Side-chain requirements of a nanobody directed at a DUF1488 protein

An exposed stretch of β-structure poses two chemical problems for a binder. Its aromatic side chains need close nonpolar cover, while nearby backbone groups and charged residues must either stay hydrated or find new polar partners. The site considered here, on a DUF1488 domain-containing protein from Burkholderiales, combined both features.

Target sequence: MKPAAFYDLSSGTIRFWVLVDEQFVGASVRRESLHYRYSPHNTNDDPLQTFQAHTEELEGIVRRRIASGSREPVMLRDHDLMAG

Starting nanobody (VHH) sequence: DVQLVESGGGLVQPGGSLRLSCAASGRTISNDIVGWFRQAPGKEREFVVAIFSTGVTVDAVSLEGRFTISRDNAKNTVYLQINSLRPEDTAVYYCASTSEAGGQWSLSPKYFDYWGQGTLVTVSS

The two are predicted to dock like this:
């Protein structure tokens, strides 16, 4: 049962969970990272809405970070979000 | 020693409601992540809902908001309100806690340090 993602105001990040090998791995992504990757010209973008529109891609990035040996929580970096 | 004790389980009819309690002793849980998990017969223990030290709550999306967690720090107690009960909600419900210090927020059962013994909720069919 997948925990719902939320925007954590104090850290400025979306906290979310990704199913990996029957366990929900914790991850985060900064509001600014979502903005510059997905909505760079929108001065009114909502970070949670942006996250929800791109959930599949962001979860895939987390899975690749785990496969590469990253420990949870997986804190996504700007270069993790770069296309390609 | 640390002890979590669940109570409030029982037999209810579909559409009914229950409130479960989890009283902690030996440790103050106000700065913990506290979660409710459940285990139906023959199934793995699964996440239901959690509350963070900030008061932010996270529930399982598939439960459609029927499960609400709250915390009373003065009583060192966490509650689970279960509404619109369905036969598939029949399970043993467990309270669990872990320190939020150190940045860990995984909601997998293996990351929770303290567990209660469980309380059985049965929804008649």
């Amino acid at each position: 049962m997948k925990p719902a993602a939320f925007y954590d105001l104090s850290s400025g990040t979306i906290r979310f969970w990704v199913l990996v090998d029957e366990q929900f791995v914790g991850a985060s992504v900064r509001r600014e990272s979502l903005h510059y990757r997905y909505s760079p010209h929108n001065t009114n973008d909502d970070p949670l809405q942006t996250f929800q529109a791109h959930t599949e891609e962001l979860e895939g990035i987390v899975r690749r970070r785990i496969a590469s040996g990253s420990r949870e929580p997986v804190m996504l970096r700007d270069h993790d979000l770069m296309a390609g | 020693d640390v002890q979590l004790v669940e109570s409030g389980g029982g037999l209810v009819q579909p559409g009914g409601s229950l409130r479960l309690s989890c009283a902690a002793s030996g440790r103050t849980i106000s700065n913990d992540i506290v979660g409710w998990f459940r285990q139906a017969p023959g199934k793995e223990r699964e996440f239901v809902v959690a509350i963070f030290s900030t008061g932010v709550t996270v529930d399982a999306v598939s439960l459609e908001g029927r499960f609400t967690i709250s915390r009373d720090n003065a009583k060192n107690t966490v509650y689970l309100q279960i509404n619109s009960l369905r036969p598939e909600d029949t399970a043993v419900y467990y309270c669990a806690s872990t320190s939020e210090a150190g940045g860990q927020w995984s909601l997998s059962p293996k990351y929770f340090d303290y567990w209660g013994q469980g309380t059985l909720v049965t929804v008649s069919s």

All structures and binding outcomes were predicted by a computer model of the interface, and none was measured. Numbering is sequential along each chain, without an antibody scheme, and residues belong to the nanobody unless assigned to the target.

In the starting model, F52 and V58 of CDR2 rested against target F6 and W17. From CDR3, W105 lay across the target strands and L107 met target P3 and W17, while framework residues engaged the target's N-terminus. Each mutant was made from and compared with the incumbent, the best design up to that point.

1. The CDR3 replacements W105Q and S108V weakened predicted binding. W105 had covered target R15, W17, G26, A27, S28, P73 and M75, and S108 had hydrogen-bonded to the backbone of target F24. The mutant could not be placed with confidence. Glutamine lacks the broad indole face and valine lacks a hydroxyl, so either loss could have mattered.

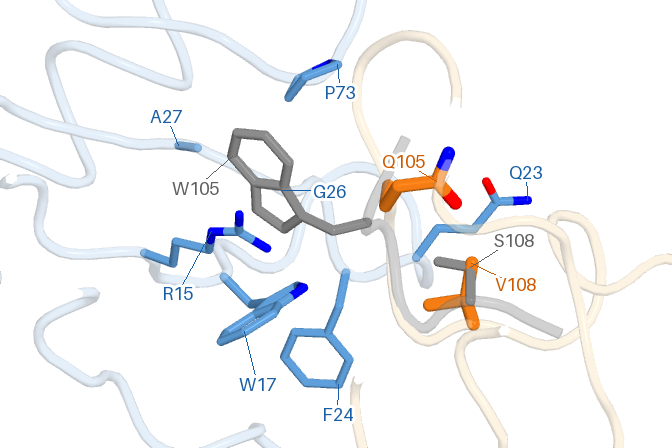
W105Q and S108V laid onto the earlier pose near target R15, W17, F24 and P73, with old side chains gray, new ones orange and target residues blue. Here and below, any dashes link polar atoms that lie close in one sampled model; a bond that most other predictions lack is treated as absent in the text.

2. With F52R alone, in CDR2, predicted binding was weaker. The phenyl ring had leaned on target F6 and W17, and no reliable complex emerged with arginine. A flexible, charged side chain was probably a poor substitute against these aromatic rings.

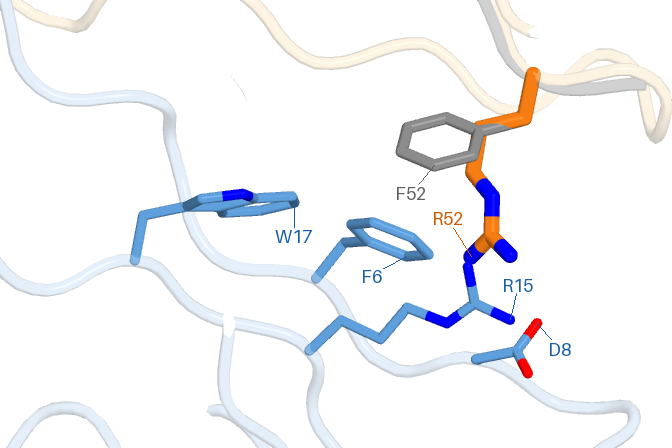
F52R laid onto the earlier pose, beside target F6, D8, R15 and W17.

3. Combining V58I, L107P and S108R was expected to hurt binding. V58 had fitted among target P3, A4, F6 and W17, adjoining the surface covered by L107. Added bulk at 58, a constrained backbone at 107 and loss of the serine hydrogen bond at 108 were all plausible causes, but the mutant's position was too uncertain to distinguish them. The starting design remained the incumbent.

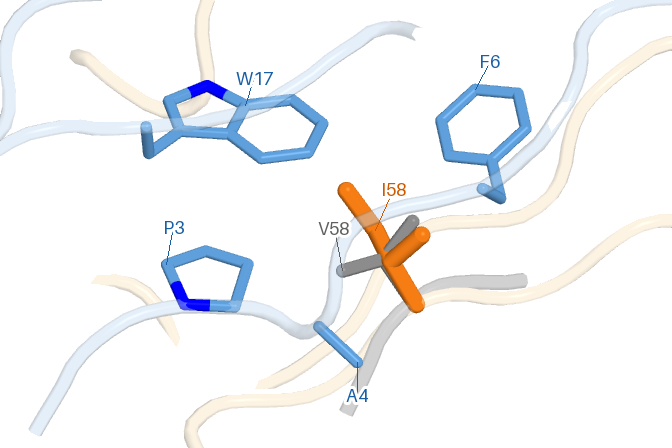
V58I among target P3, A4, F6 and W17.

4. T54K and V56N in CDR2, together with S108N, strengthened predicted binding, and this mutant became the incumbent. N108 lay against target Q23 in place of the serine's bond to target F24. N56 only grazed target F6, where valine had packed, and position 54 had no steady partner before or after. Elsewhere, F47 reached target F24, and Q104 and W105 gained hydrogen bonds to the backbone of target E72 and A27, respectively. E46 lost contact with target M1, as did V58 and D59 with target A4. The interface appeared to have shifted, and no single replacement could be credited.

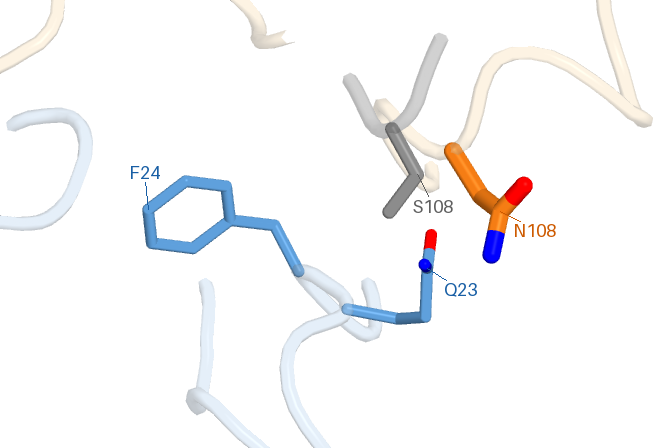
S108N beside target Q23 and F24.

5. Predicted binding was far weaker after D59Y in CDR2 and G103I in CDR3. In this incumbent D59 had no steady target contact and G103 merely brushed target P73, so lost contacts did not explain the result. The model found no dependable arrangement for the mutant, and the larger side chains may have disturbed their loops.

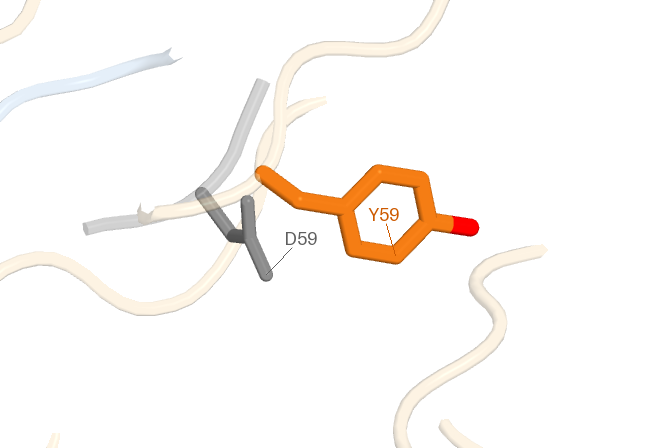
D59Y, with no target residue close enough to be drawn.

6. The pair K54E and L107W was expected to hurt binding severely. K54 had lacked a steady partner, whereas L107 had nestled against target W17 and F24 and shared a backbone hydrogen bond with the latter. The mutant's orientation was unresolved. Tryptophan may have been too large for the leucine's space, although the charge reversal at 54 could also have contributed.

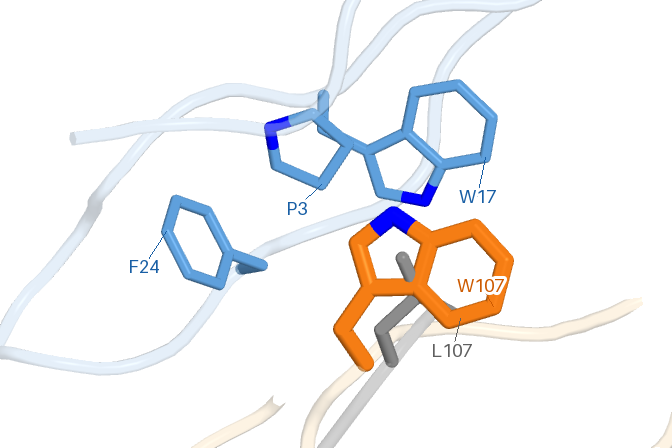
L107W laid onto the earlier pose, near target P3, W17 and F24.

7. Y111D, a single replacement in CDR3, gave stronger predicted binding and was carried forward. Tyrosine had rested on target E72, while aspartate made no steady contact. D59 regained its backbone bond with target A4, and E46 and A60 settled against target M1, as the contacts acquired by F47, Q104 and W105 in mutant 4 disappeared. Removing the ring may have let the nanobody sit more favorably against the target's N-terminus.

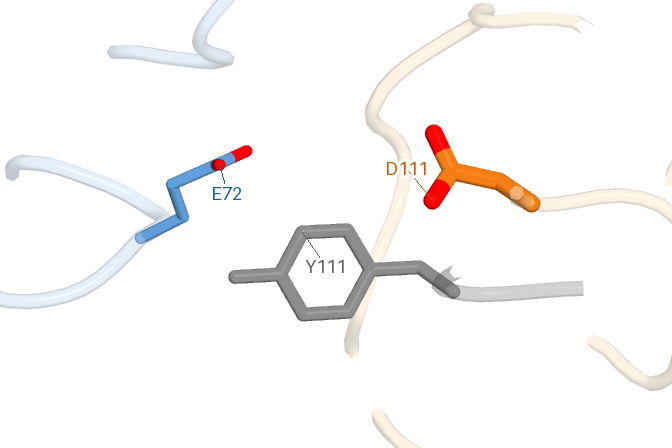
Y111D beside target E72.

8. F52Y and K54R, both in CDR2, made predicted binding much weaker. In the incumbent, K54 now formed a salt bridge with target D8 and a hydrogen bond to target S10, but arginine kept only a glancing contact with the latter. Y52 skimmed target R15 and W17, where phenylalanine had packed against target F6 and W17. W105 also lost its backbone hydrogen bond to target W17 and its contact with target A27. Although chemically conservative, both replacements gave up specific interactions, which suggested a closely fitted region.

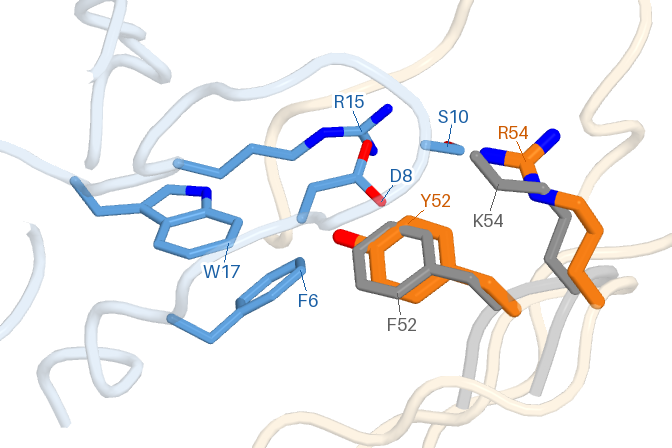
F52Y and K54R with target F6, D8, S10, R15 and W17.

9. On its own, K110Y in CDR3 sharply weakened predicted binding. Lysine had lain alongside target Q23, and the tyrosine mutant had no convincing placement. A rigid ring may have fitted poorly where a flexible chain had been, or the positive charge may have mattered. That modest contact alone did not account for so large an effect.

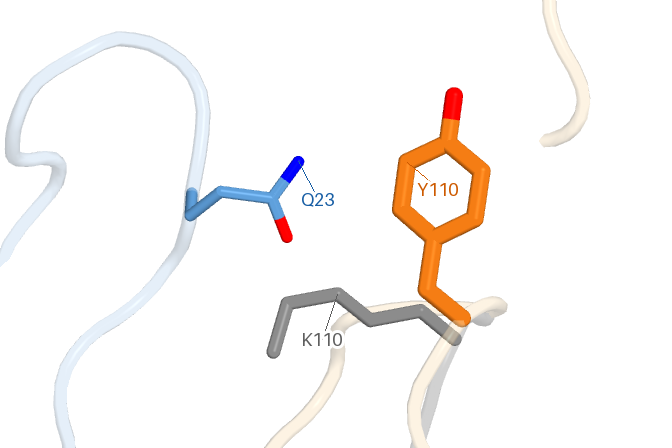
K110Y laid onto the earlier pose, next to target Q23.

10. The mutant carrying L107I and N108Y was predicted to bind far more weakly. L107 had covered target P3 and W17, while N108 had contacted target Q23 and F24 and hydrogen-bonded to the latter's backbone. No trustworthy new contacts could be assigned. Isoleucine branches closer to the backbone than leucine, and tyrosine cannot reproduce the geometry of a short amide, so either could have spoiled the fit.

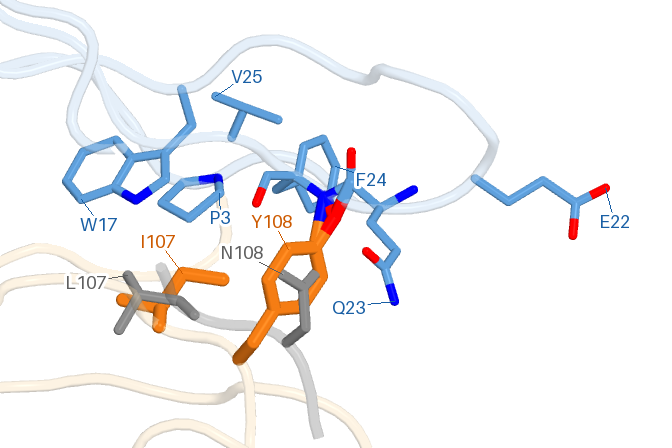
N108Y and L107I near target P3, W17, Q23 and F24.

11. F52Q with N108G was expected to hurt binding greatly. Glutamine removed the ring that had faced target F6 and W17, and glycine removed the side chain that had engaged target Q23 and F24. The complex was poorly defined. The outcome was consistent with a need for phenylalanine at 52, though it did not isolate that position.

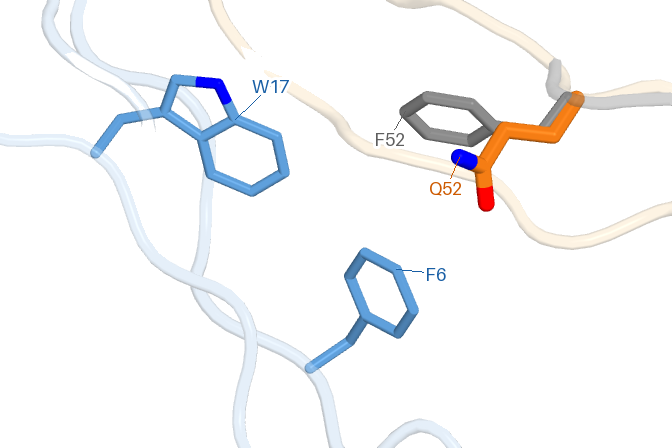
F52Q laid onto the earlier pose, against target F6 and W17.

12. Much weaker predicted binding followed F52V, V58N and K110R. F52 and V58 had jointly covered target F6 and W17, and K110 had adjoined target Q23. Shrinking one nonpolar residue and making the other polar probably undermined that cover. With no secure model of the complex, the role of arginine remained unknown.

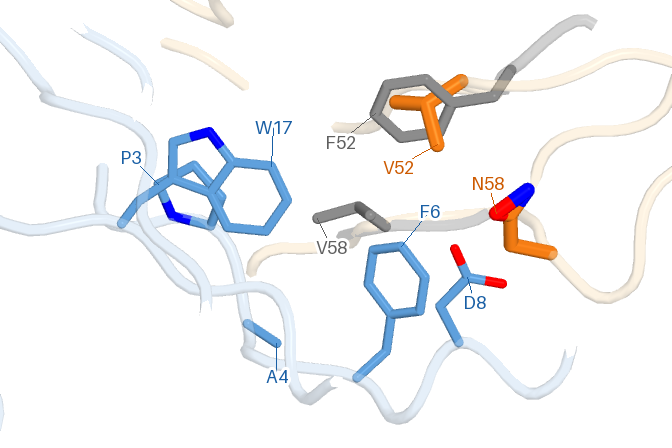
V58N and F52V laid onto the earlier pose, near target P3, A4, F6 and W17.

13. N56R and N108A together left predicted binding far weaker. N56 had been resting on target F6 in this incumbent, and N108 had supplied a hydrogen bond to the backbone of target F24. The mutant did not settle into a credible position. Arginine may have crowded the aromatic patch, and alanine's methyl group could not replace the amide as a bonding partner.

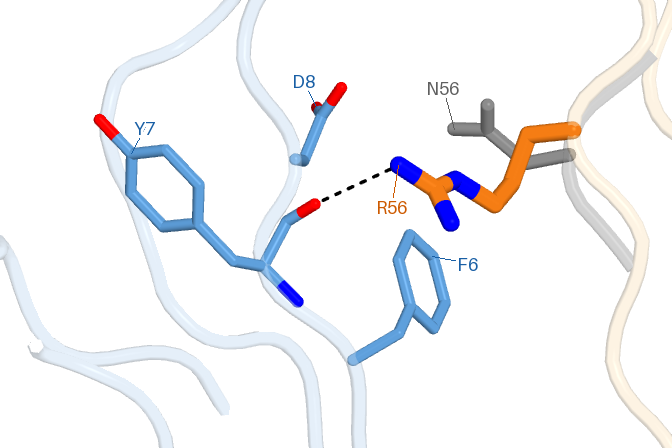
N56R beside target F6, Y7 and D8.

14. The combination of D59S, G103T and K110D was expected to hurt binding markedly. D59 had paired with target A4 through the backbone, G103 had grazed target P73, and K110 had met target Q23. Their replacements could not be located reliably. Since serine can in principle retain a backbone bond, altered loop shape or the charge reversal at 110 offered possible explanations.

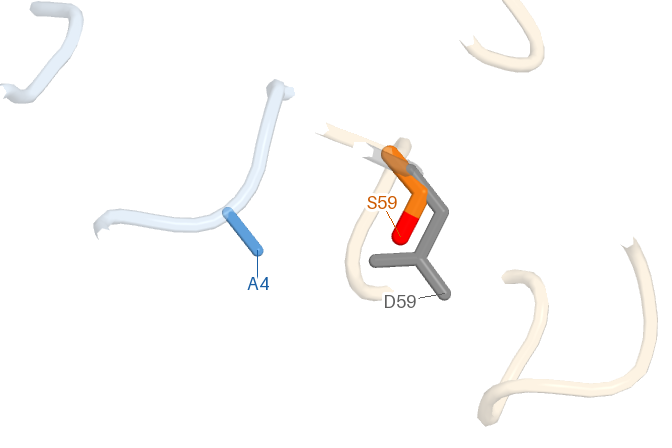
D59S laid onto the earlier pose, beside target A4.

15. With S106G and L107E in CDR3, predicted binding became much weaker. S106 had hydrogen-bonded to target E72, and L107 had shielded target P3 and W17. No clear binding mode was obtained. Burying a carboxylate against proline and tryptophan would be costly, although this mutant alone could not separate that cost from the loss of the hydroxyl.

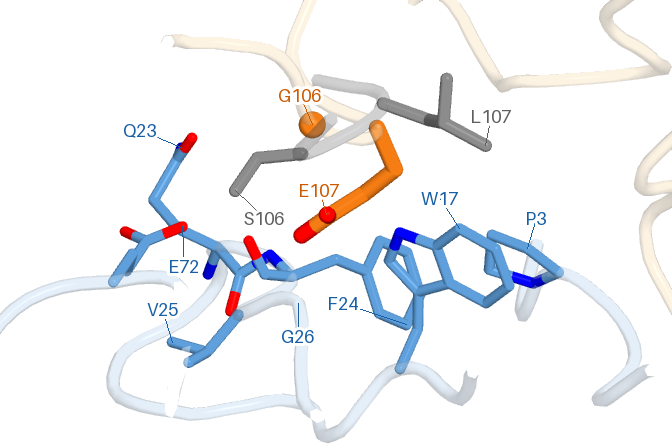
L107E and S106G laid onto the earlier pose, near target P3, W17, F24 and E72.

16. With Q104H and S106G, predicted binding became stronger, and both replacements entered the incumbent. H104 lightly touched target E72 and P73, where glutamine had made no steady contact. G106 bonded to target E72 through its backbone, replacing the serine's hydrogen bond, and W105 gained a backbone bond to the same glutamate and contact with target M75. Glycine may have allowed the main chain to approach the carboxylate. Its acceptance here also pointed to L107E as the likelier liability in mutant 15.

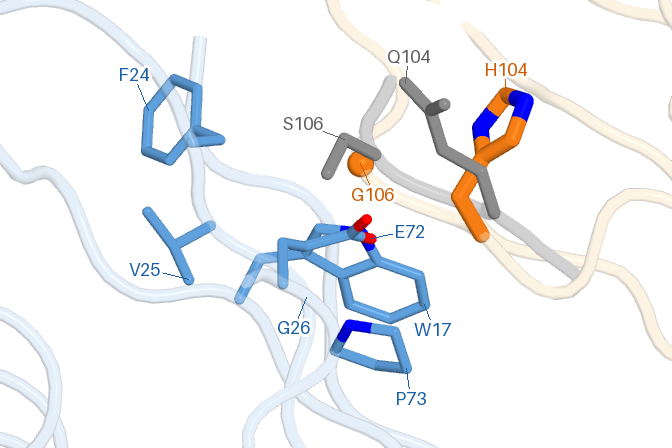
S106G and Q104H with target W17, F24, E72 and P73.

17. V58L and L107I produced far weaker predicted binding. V58 had sat among target P3, A4, F6 and W17, with L107 also meeting target P3 and W17, and the mutant's placement was doubtful. Both replacements preserved nonpolar character, so size and branching appeared to matter. L107I had also been present in mutant 10, but neither mutant isolated it.

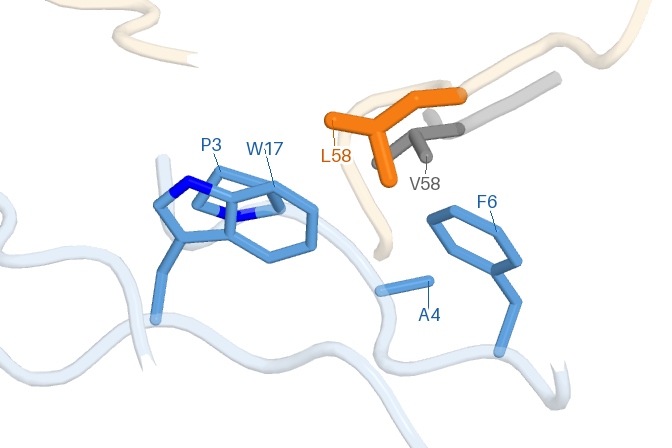
V58L among target P3, A4, F6 and W17.

18. The CDR3 replacements G102E and G103D were expected to help binding, and the mutant became the incumbent. E102 brushed target P73 and M75, where glycine had had no steady partner, and D103 extended a light contact with target P73 to target E72 and M75. Elsewhere, E100 formed a salt bridge with target R15 and N56 a hydrogen bond to target D8. Against this, W105 lost its backbone bonds to target W17 and E72 and its contact with target M75, and D111 approached the like charge of target E72. The benefit may therefore have been indirect, arising from a reshaped loop.

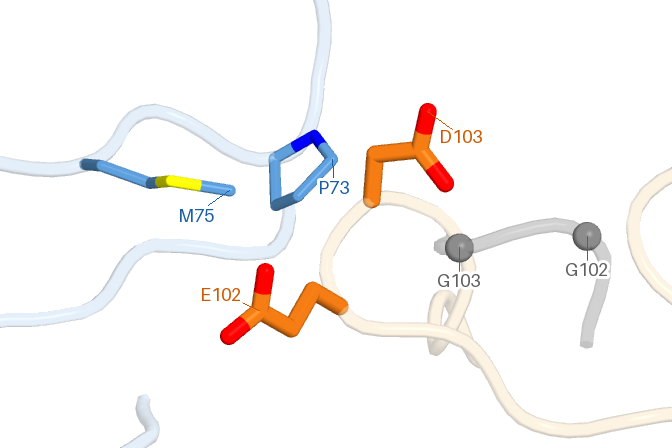
G103D and G102E beside target P73 and M75.

19. The reversion D111Y made predicted binding far weaker, and the incumbent was retained. Tyrosine removed the like-charge pairing with target E72, packed against that residue and hydrogen-bonded to it, while N56 lost its bond to target D8. The local contacts looked more favorable and did not explain the outcome. The direction nevertheless agreed with mutant 7, so aspartate was preferred to tyrosine in both backgrounds.

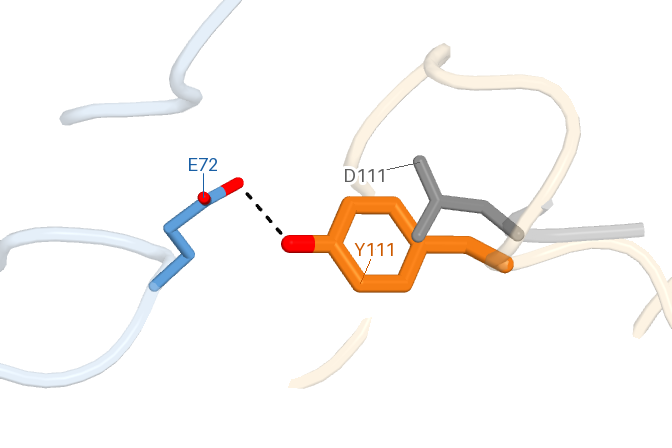
D111Y beside target E72.

The best design overall was mutant 18, which carried T54K, V56N, G102E, G103D, Q104H, S106G, S108N and Y111D. Its interface was modelled with confidence, and its predicted binding was far stronger than that of the starting nanobody.

Final sequence: DVQLVESGGGLVQPGGSLRLSCAASGRTISNDIVGWFRQAPGKEREFVVAIFSKGNTVDAVSLEGRFTISRDNAKNTVYLQINSLRPEDTAVYYCASTSEAEDHWGLNPKDFDYWGQGTLVTVSS

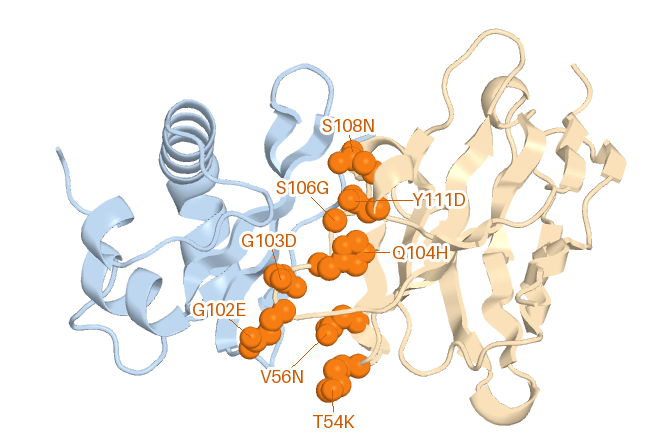
The whole final complex, with the target pale blue, the nanobody pale orange and side chains that differ from the start as orange spheres.

The predictions favored keeping the original nonpolar core: phenylalanine at 52 and valine at 58 over target F6 and W17, tryptophan at 105 across the strands, and leucine at 107 against target P3 and W17. Every mutant that altered this core had weaker predicted binding, although only F52R was examined alone. The target's N-terminus was held by framework packing and by backbone bonds from D59 and V61 to target A4 and K2.

Around the core, the predictions favored polar side chains, with K54 and N56 near target S10 and D8, E100 opposite target R15, and the short amide of N108 at the backbone of target F24. Acidic residues at 102 and 103 were favored as a pair, as were histidine at 104 and glycine at 106. Single replacements supported lysine at 110 and aspartate at 111 over tyrosine, even though neither made an evidently favorable contact in the final model. The changes to avoid, on this computed evidence, were charge, polarity or altered shape within the core, and tyrosine at 110 or 111.